# Side-chain requirements of a minibinder against ribosomal protein bS20

The target is the bacterial small ribosomal subunit protein bS20.

Target sequence: MATHKSAEKRARQTIVRNQRNRQVMSTMKTAIRKLRDAIESKQLDKLDELFRETQSVIAVTRRKGVIHANNMARRISRLSAQVKKAKGVAK

Starting minibinder sequence: HLERLRELLEEIRDEIIKRIPNLSEEEKNELEDVAEDLAERYKNGESLDELADDFEDFMDQFFNRVGGGKYYKLSDELLNEFDDFVAEAQASQ

All structures and outcomes described here are computed, and none rests on a binding measurement.

## 1. L79I

The model indicates that L79I strengthens the interface with the target. Binder position 79, in helix 4, rests against target Arg74 as either leucine or isoleucine. Elsewhere in the binder, Asp49 gains contact with target Arg78 and Asp60 forms a hydrogen bond to target Asn71, while Asp83 stops packing against Arg74. The branched side chain may adjust the fit slightly, but its own contact does not explain the gain. The variant becomes the baseline, the design against which the next is compared.

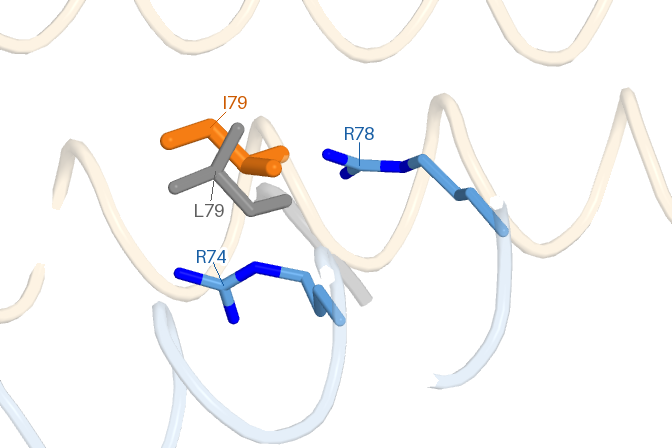
L79I beside target Arg74 and Arg78, with the old side chain in gray, the new one in orange and target residues in blue. In every panel, a dashed line is a polar contact in that particular model; the text follows the consensus of the predictions, so the two can differ.

## 2. S75M

The binder with S75M is predicted to outbind the baseline. Neither serine nor methionine at this helix 4 position makes lasting contact with the target. Binder Glu56 now lies against target Arg78, while the contacts just gained by Asp49 and Asp60 disappear. Methionine favors helices more than serine does, so the benefit may come from stabilizing the binder itself. Met75 is carried forward.

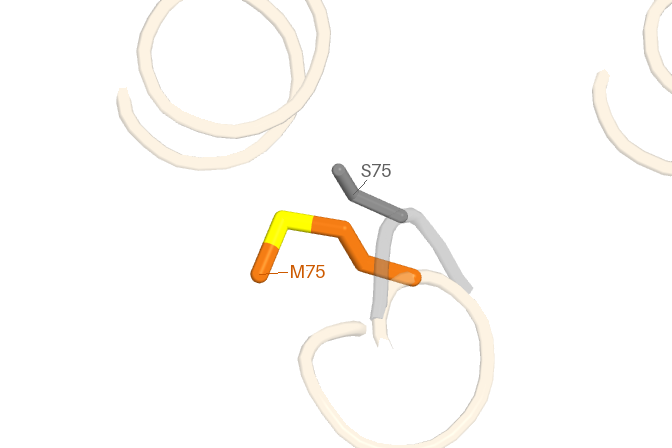
S75M, with no target residue near enough to be drawn.

## 3. E56R+D57Q

Incorporating E56R+D57Q is expected to reduce affinity sharply. In the baseline, these helix 3 residues face basic side chains: Glu56 forms salt bridges with target Arg74 and Arg78, and Asp57 with target Lys29 and Arg75. The variant docks differently, with Arg56 hydrogen-bonded to target Ser77 and resting on Arg78, and Gln57 making no persistent contact. Reversing one charge and removing its neighbor probably spoils the electrostatic match, although the separate effects are unresolved. The baseline is retained.

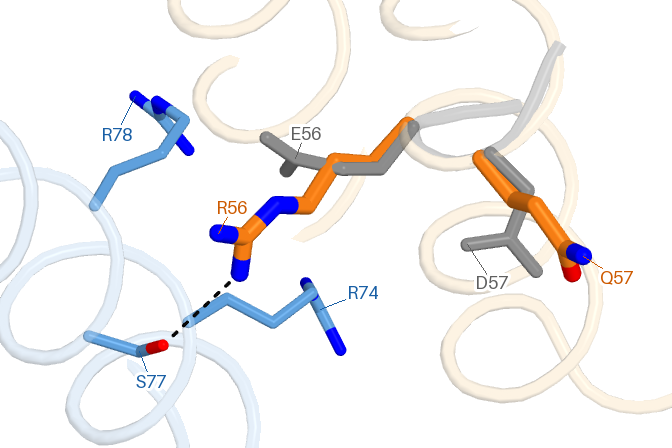
E56R+D57Q near target Arg74, Ser77 and Arg78, with the old binder superimposed on the new pose.

## 4. Y72S+Q90N

According to the model, Y72S+Q90N strengthens the interface. Both positions lie in binder helix 4. Tyr72 packs against target His68, whereas the much smaller Ser72 has no regular partner. Gln90 stays largely clear of the target, and Asn90 only grazes target Lys85. The aromatic contact thus appears dispensable, but these changes offer little explanation for the gain, and neither mutation can be credited alone. Both enter the baseline.

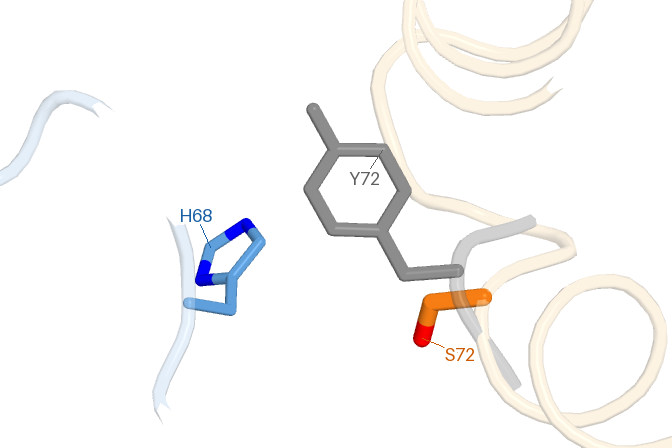
Y72S beside target His68.

## 5. D53N+D83E

The binder with D53N+D83E is predicted to underperform the baseline by a wide margin. Binder Asp53, in helix 3, forms salt bridges with target Arg36 and Arg78, and Asp83 reaches Arg78 from helix 4. The variant cannot be placed reliably on the target, so its contacts are unknown. Asparagine removes a charge and glutamate lengthens a side chain, and either could disturb the acidic cluster around Arg78. Both aspartates are kept.

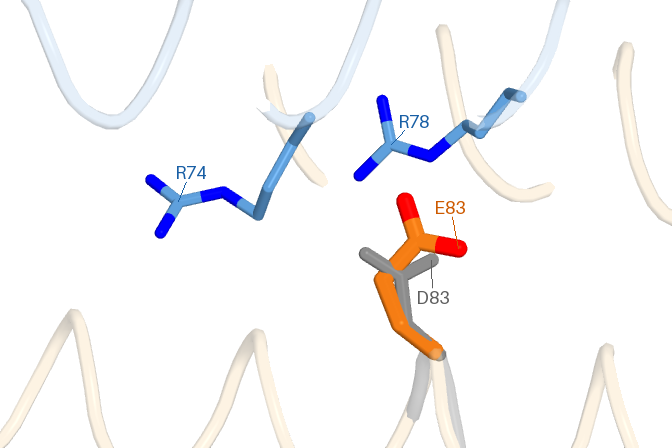
D83E near target Arg74 and Arg78, with the variant superimposed on the earlier design's pose.

## 6. E56D

Incorporating E56D is expected to lower affinity substantially. Binder Asp56 preserves the salt bridges of Glu56 with target Arg74 and Arg78. It hydrogen-bonds to target Asn71 instead of packing against it, and it also rests on Arg78. Binder Asp49 and Asp53 gain polar contacts with target Gln82 and Arg75, respectively, while Asp76 loses its packing against target Asn70.

The contacts alone do not account for so large a penalty. Aspartate is one methylene shorter and less suited to a helix, so it may reach the same arginines only with strain. Glu56 remains in the baseline.

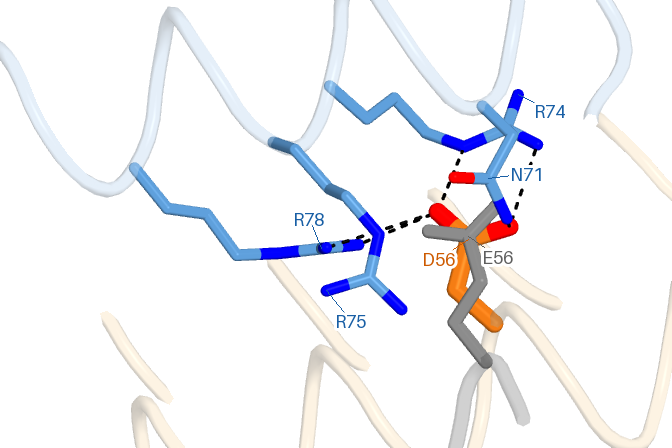
E56D among target Asn71, Arg74, Arg75 and Arg78.

## 7. E56A+S72Y

The model suggests that E56A+S72Y greatly weakens the interface. No dependable binding arrangement emerges. Alanine at binder position 56 lacks the charge and reach with which glutamate engages target Arg74 and Arg78, while the other mutation restores the original tyrosine. Since earlier designs dock with Tyr72, the alanine is the likelier cause, though this pair does not isolate it. Neither mutation is adopted.

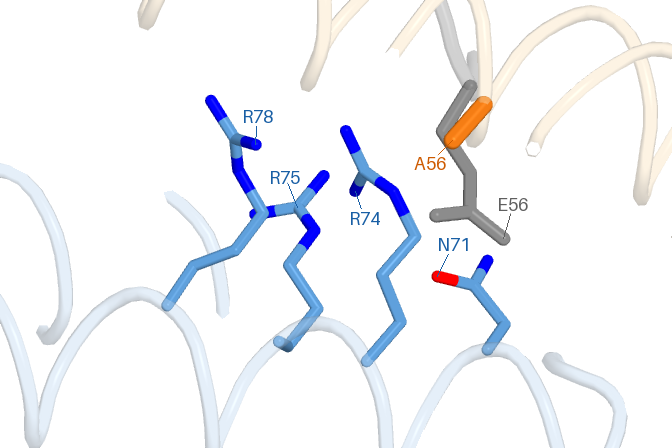
E56A with target Asn71, Arg74, Arg75 and Arg78.

## 8. D49Q

The binder with D49Q is predicted to fall far short of the baseline. Asp49, in binder helix 3, simply lies against target Gln82, yet with glutamine the model no longer settles on a trustworthy complex. That modest contact does not explain the size of the effect. The aspartate may contribute longer-range attraction to the basic target, or the longer glutamine may fit poorly. Asp49 stays.

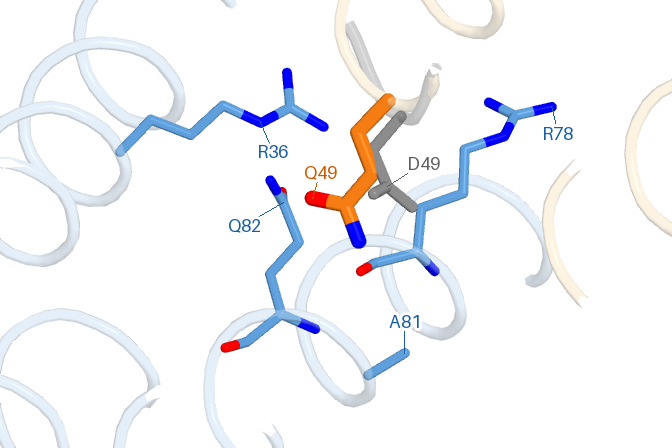
D49Q near target Arg36, Arg78, Ala81 and Gln82, with the variant superimposed on the earlier design's pose.

## 9. E50D+I79L

Incorporating E50D+I79L is expected to boost affinity. Glu50, in binder helix 3, forms a salt bridge with target Arg33 but only packs against target Arg36. Asp50 pairs electrostatically with both, although it too sits near the like charge of target Glu40. The restored Leu79 keeps the contact with target Arg74. In addition, binder Asp83 now packs against Arg74 and Arg78, and Asn90 gains a backbone hydrogen bond with target Lys85.

Better pairing with Arg36 is a plausible source of the gain, but the reversion at position 79 may also contribute. Both mutations are carried forward.

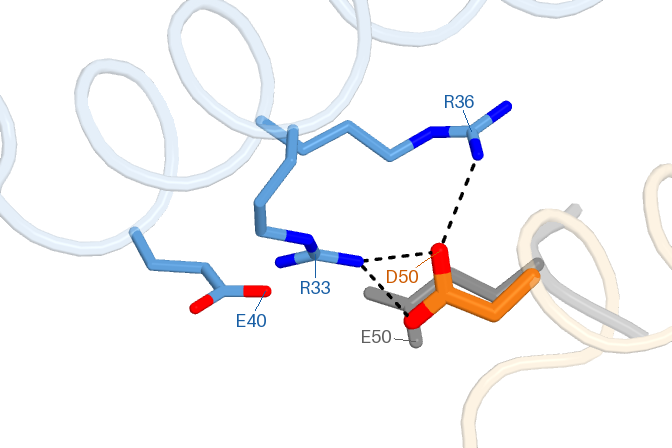
E50D beside target Arg33, Arg36 and Glu40.

## 10. E56L

In the model, E56L weakens the interface severely. Binder Leu56 packs against target Asn71, Arg74 and Arg75 as glutamate does, but cannot form the salt bridges with Arg74 and Arg78. Binder Asp53 and Asp83 acquire salt bridges with Arg75 and Arg74, respectively, while Ala52 and Asp83 lose packing against Arg78. Hydrophobic contact apparently cannot replace a carboxylate among these arginines, even when neighboring acids find new partners. The baseline is unchanged.

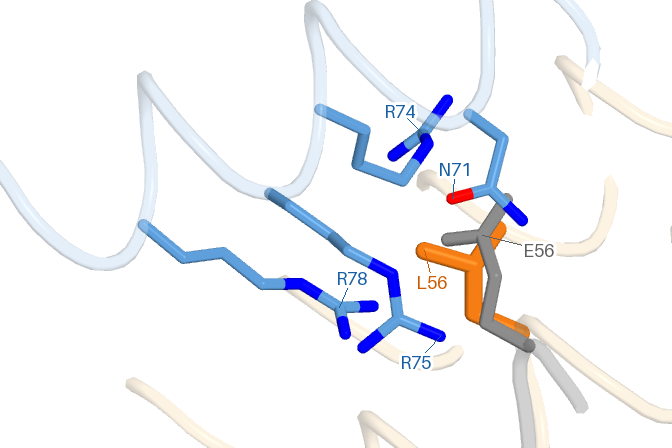
E56L among target Asn71, Arg74, Arg75 and Arg78.

## 11. D50N

The binder with D50N is predicted to bind much more weakly than the baseline. Asn50 is nearly the same size as aspartate, but offers only a hydrogen bond to target Arg36 in place of salt bridges with Arg33 and Arg36. The repulsion from target Glu40 also disappears. Attraction to the arginines therefore seems to outweigh that repulsion considerably, and Asp50 is retained.

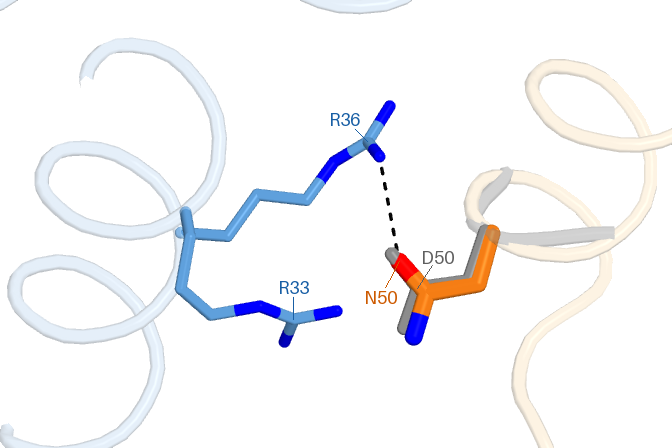
D50N beside target Arg33 and Arg36.

## 12. E56T

Incorporating E56T is expected to cause a large drop in affinity. Binder Thr56 still touches target Asn71 and Arg74 and hydrogen-bonds to Arg78, but the salt bridges and its packing against Arg75 are lost. Binder Ala52 and Asp53 gain backbone hydrogen bonds with Arg78 and Arg75, respectively, while Asp76 and Asp83 lose some packing. Short, neutral and branched near the backbone, threonine probably supplies neither the reach nor the charge of glutamate. It is not adopted.

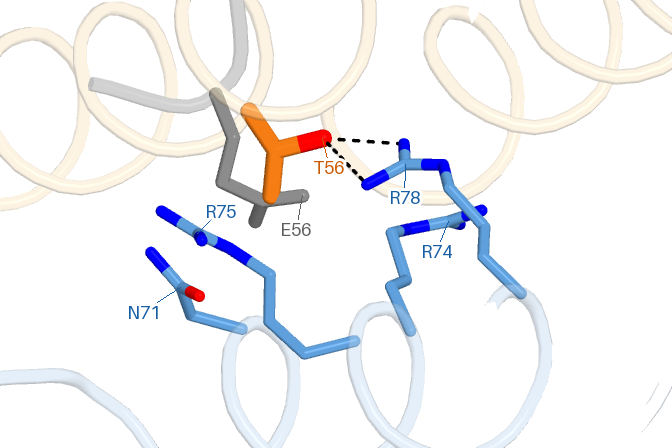
E56T among target Asn71, Arg74, Arg75 and Arg78.

## 13. E56Q

The model indicates that E56Q weakens the interface, though less than the other single mutations at this position so far. Binder Gln56 packs against target Asn71 and Arg74 and hydrogen-bonds to Arg78 and to Asn71, including its backbone, but forms no salt bridge. Binder Asp53 gains an ion pair with target Arg75 and Asp57 a hydrogen bond to Asn71, while Asp76 and Asp83 lose packing.

Glutamine preserves the length of glutamate and aspartate preserves its charge. The milder penalty for glutamine suggests that reach and polarity recover part of the interaction, with charge needed for the rest. Glu56 stays.

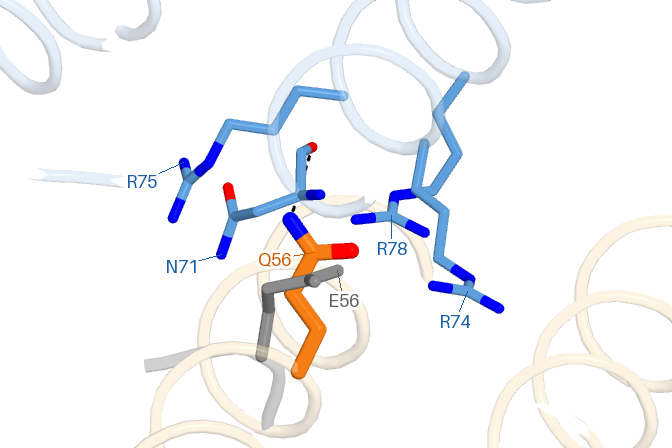
E56Q among target Asn71, Arg74, Arg75 and Arg78.

## 14. D53E+D76Y

The binder with D53E+D76Y is predicted to underperform the baseline badly, and its placement on the target is uncertain. In the baseline, binder Asp53 bridges target Arg36 and Arg78. Asp76, in helix 4, packs against and hydrogen-bonds to target Asn70 and forms a salt bridge with Arg74. Glutamate could misplace the first carboxylate, while tyrosine replaces the second with a bulky neutral ring. Either may be responsible, and neither is kept.

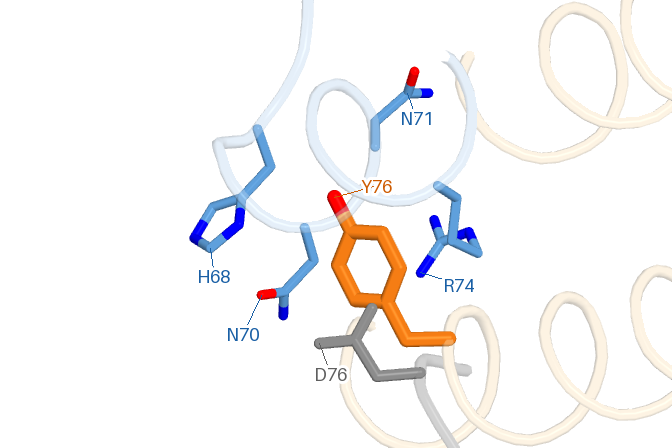
D76Y near target His68, Asn70, Asn71 and Arg74.

## 15. E56V+D57N

Incorporating E56V+D57N is expected to reduce affinity markedly. The model finds no convincing way to dock the variant. Together, the mutations remove the binder carboxylates that engage target Lys29, Arg74, Arg75 and Arg78. The result agrees with the other losses at position 56, so it reveals little about Asn57 alone. The baseline stands.

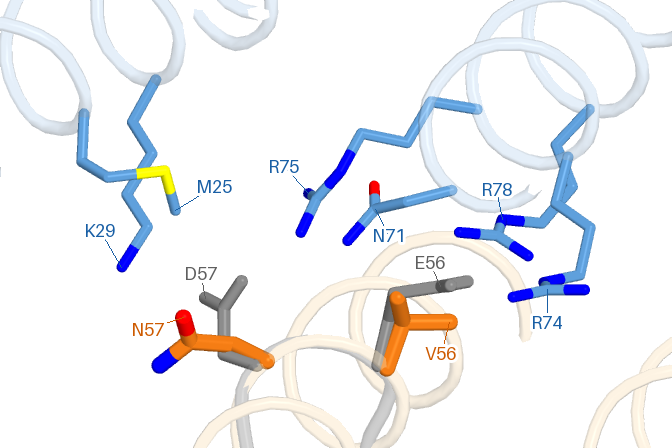
E56V+D57N near target Met25, Lys29, Asn71, Arg74, Arg75 and Arg78, with the variant superimposed on the earlier design's pose.

## 16. D57P

According to the model, D57P greatly weakens the interface. No reliable complex is obtained. Proline cannot reproduce the salt bridges of binder Asp57 with target Lys29 and Arg75, and its lack of a backbone amide hydrogen may distort helix 3. Charge loss and backbone disruption cannot be separated here. Asp57 is retained.

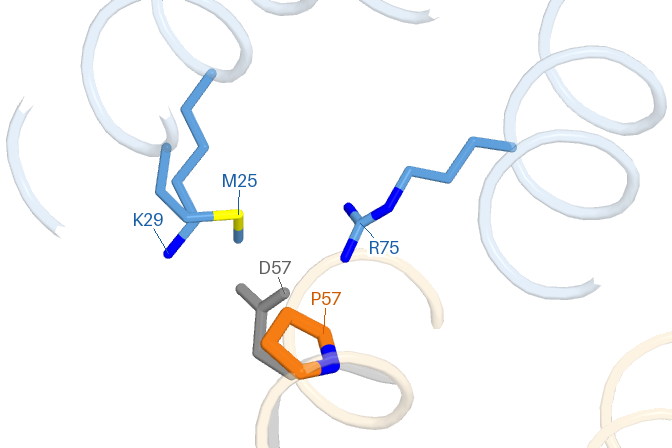
D57P near target Met25, Lys29 and Arg75, with the variant superimposed on the earlier design's pose.

## The resulting design and the preferences of bS20

The best design overall is variant 9, which differs from the start by E50D+Y72S+S75M+Q90N, with position 79 returned to leucine. It is predicted to bind far better than the starting design, and its interface is modelled with confidence.

Final sequence: HLERLRELLEEIRDEIIKRIPNLSEEEKNELEDVAEDLAERYKNGESLDDLADDFEDFMDQFFNRVGGGKYSKLMDELLNEFDDFVAEANASQ

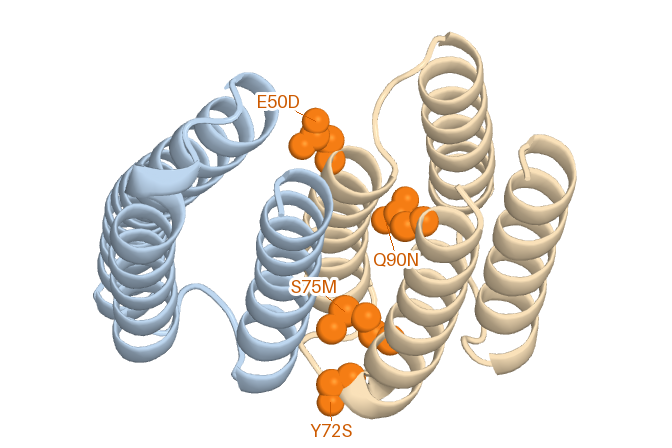
The final complex, with the target in pale blue, the binder in pale orange and side chains that differ from the start as orange spheres.

The predictions favor an acidic helical face set against the basic helices of bS20. Binder position 56 is the best-tested case: it calls for glutamate, whose length and charge together suit target Arg74 and Arg78. Position 50 favors an acid facing target Arg33 and Arg36 despite the nearby Glu40, and the best design uses aspartate. Asp49 is preferred to glutamine beside target Gln82.

Binder Asp53, Asp57, Asp76 and Asp83 extend the salt-bridge network across target Lys29, Arg36, Arg74, Arg75 and Arg78. The predictions support keeping them, although the evidence comes only from paired mutations or a proline. In the final model, binder Asp60 and Asn80 add hydrogen bonds to target Asn71 and Arg74, and Ala52 packs against Arg78. Position 79 accepts leucine or isoleucine against Arg74, methionine is favored over serine at position 75 without a stable target contact, and position 72 needs no aromatic ring.

The changes to avoid, on these predictions, are neutralizing or reversing the interface acids, substituting hydrophobic packing for a salt bridge, and placing proline in helix 3. Aspartate and glutamate should not be assumed interchangeable, since a carboxylate can keep its partners and still be predicted to bind far more weakly.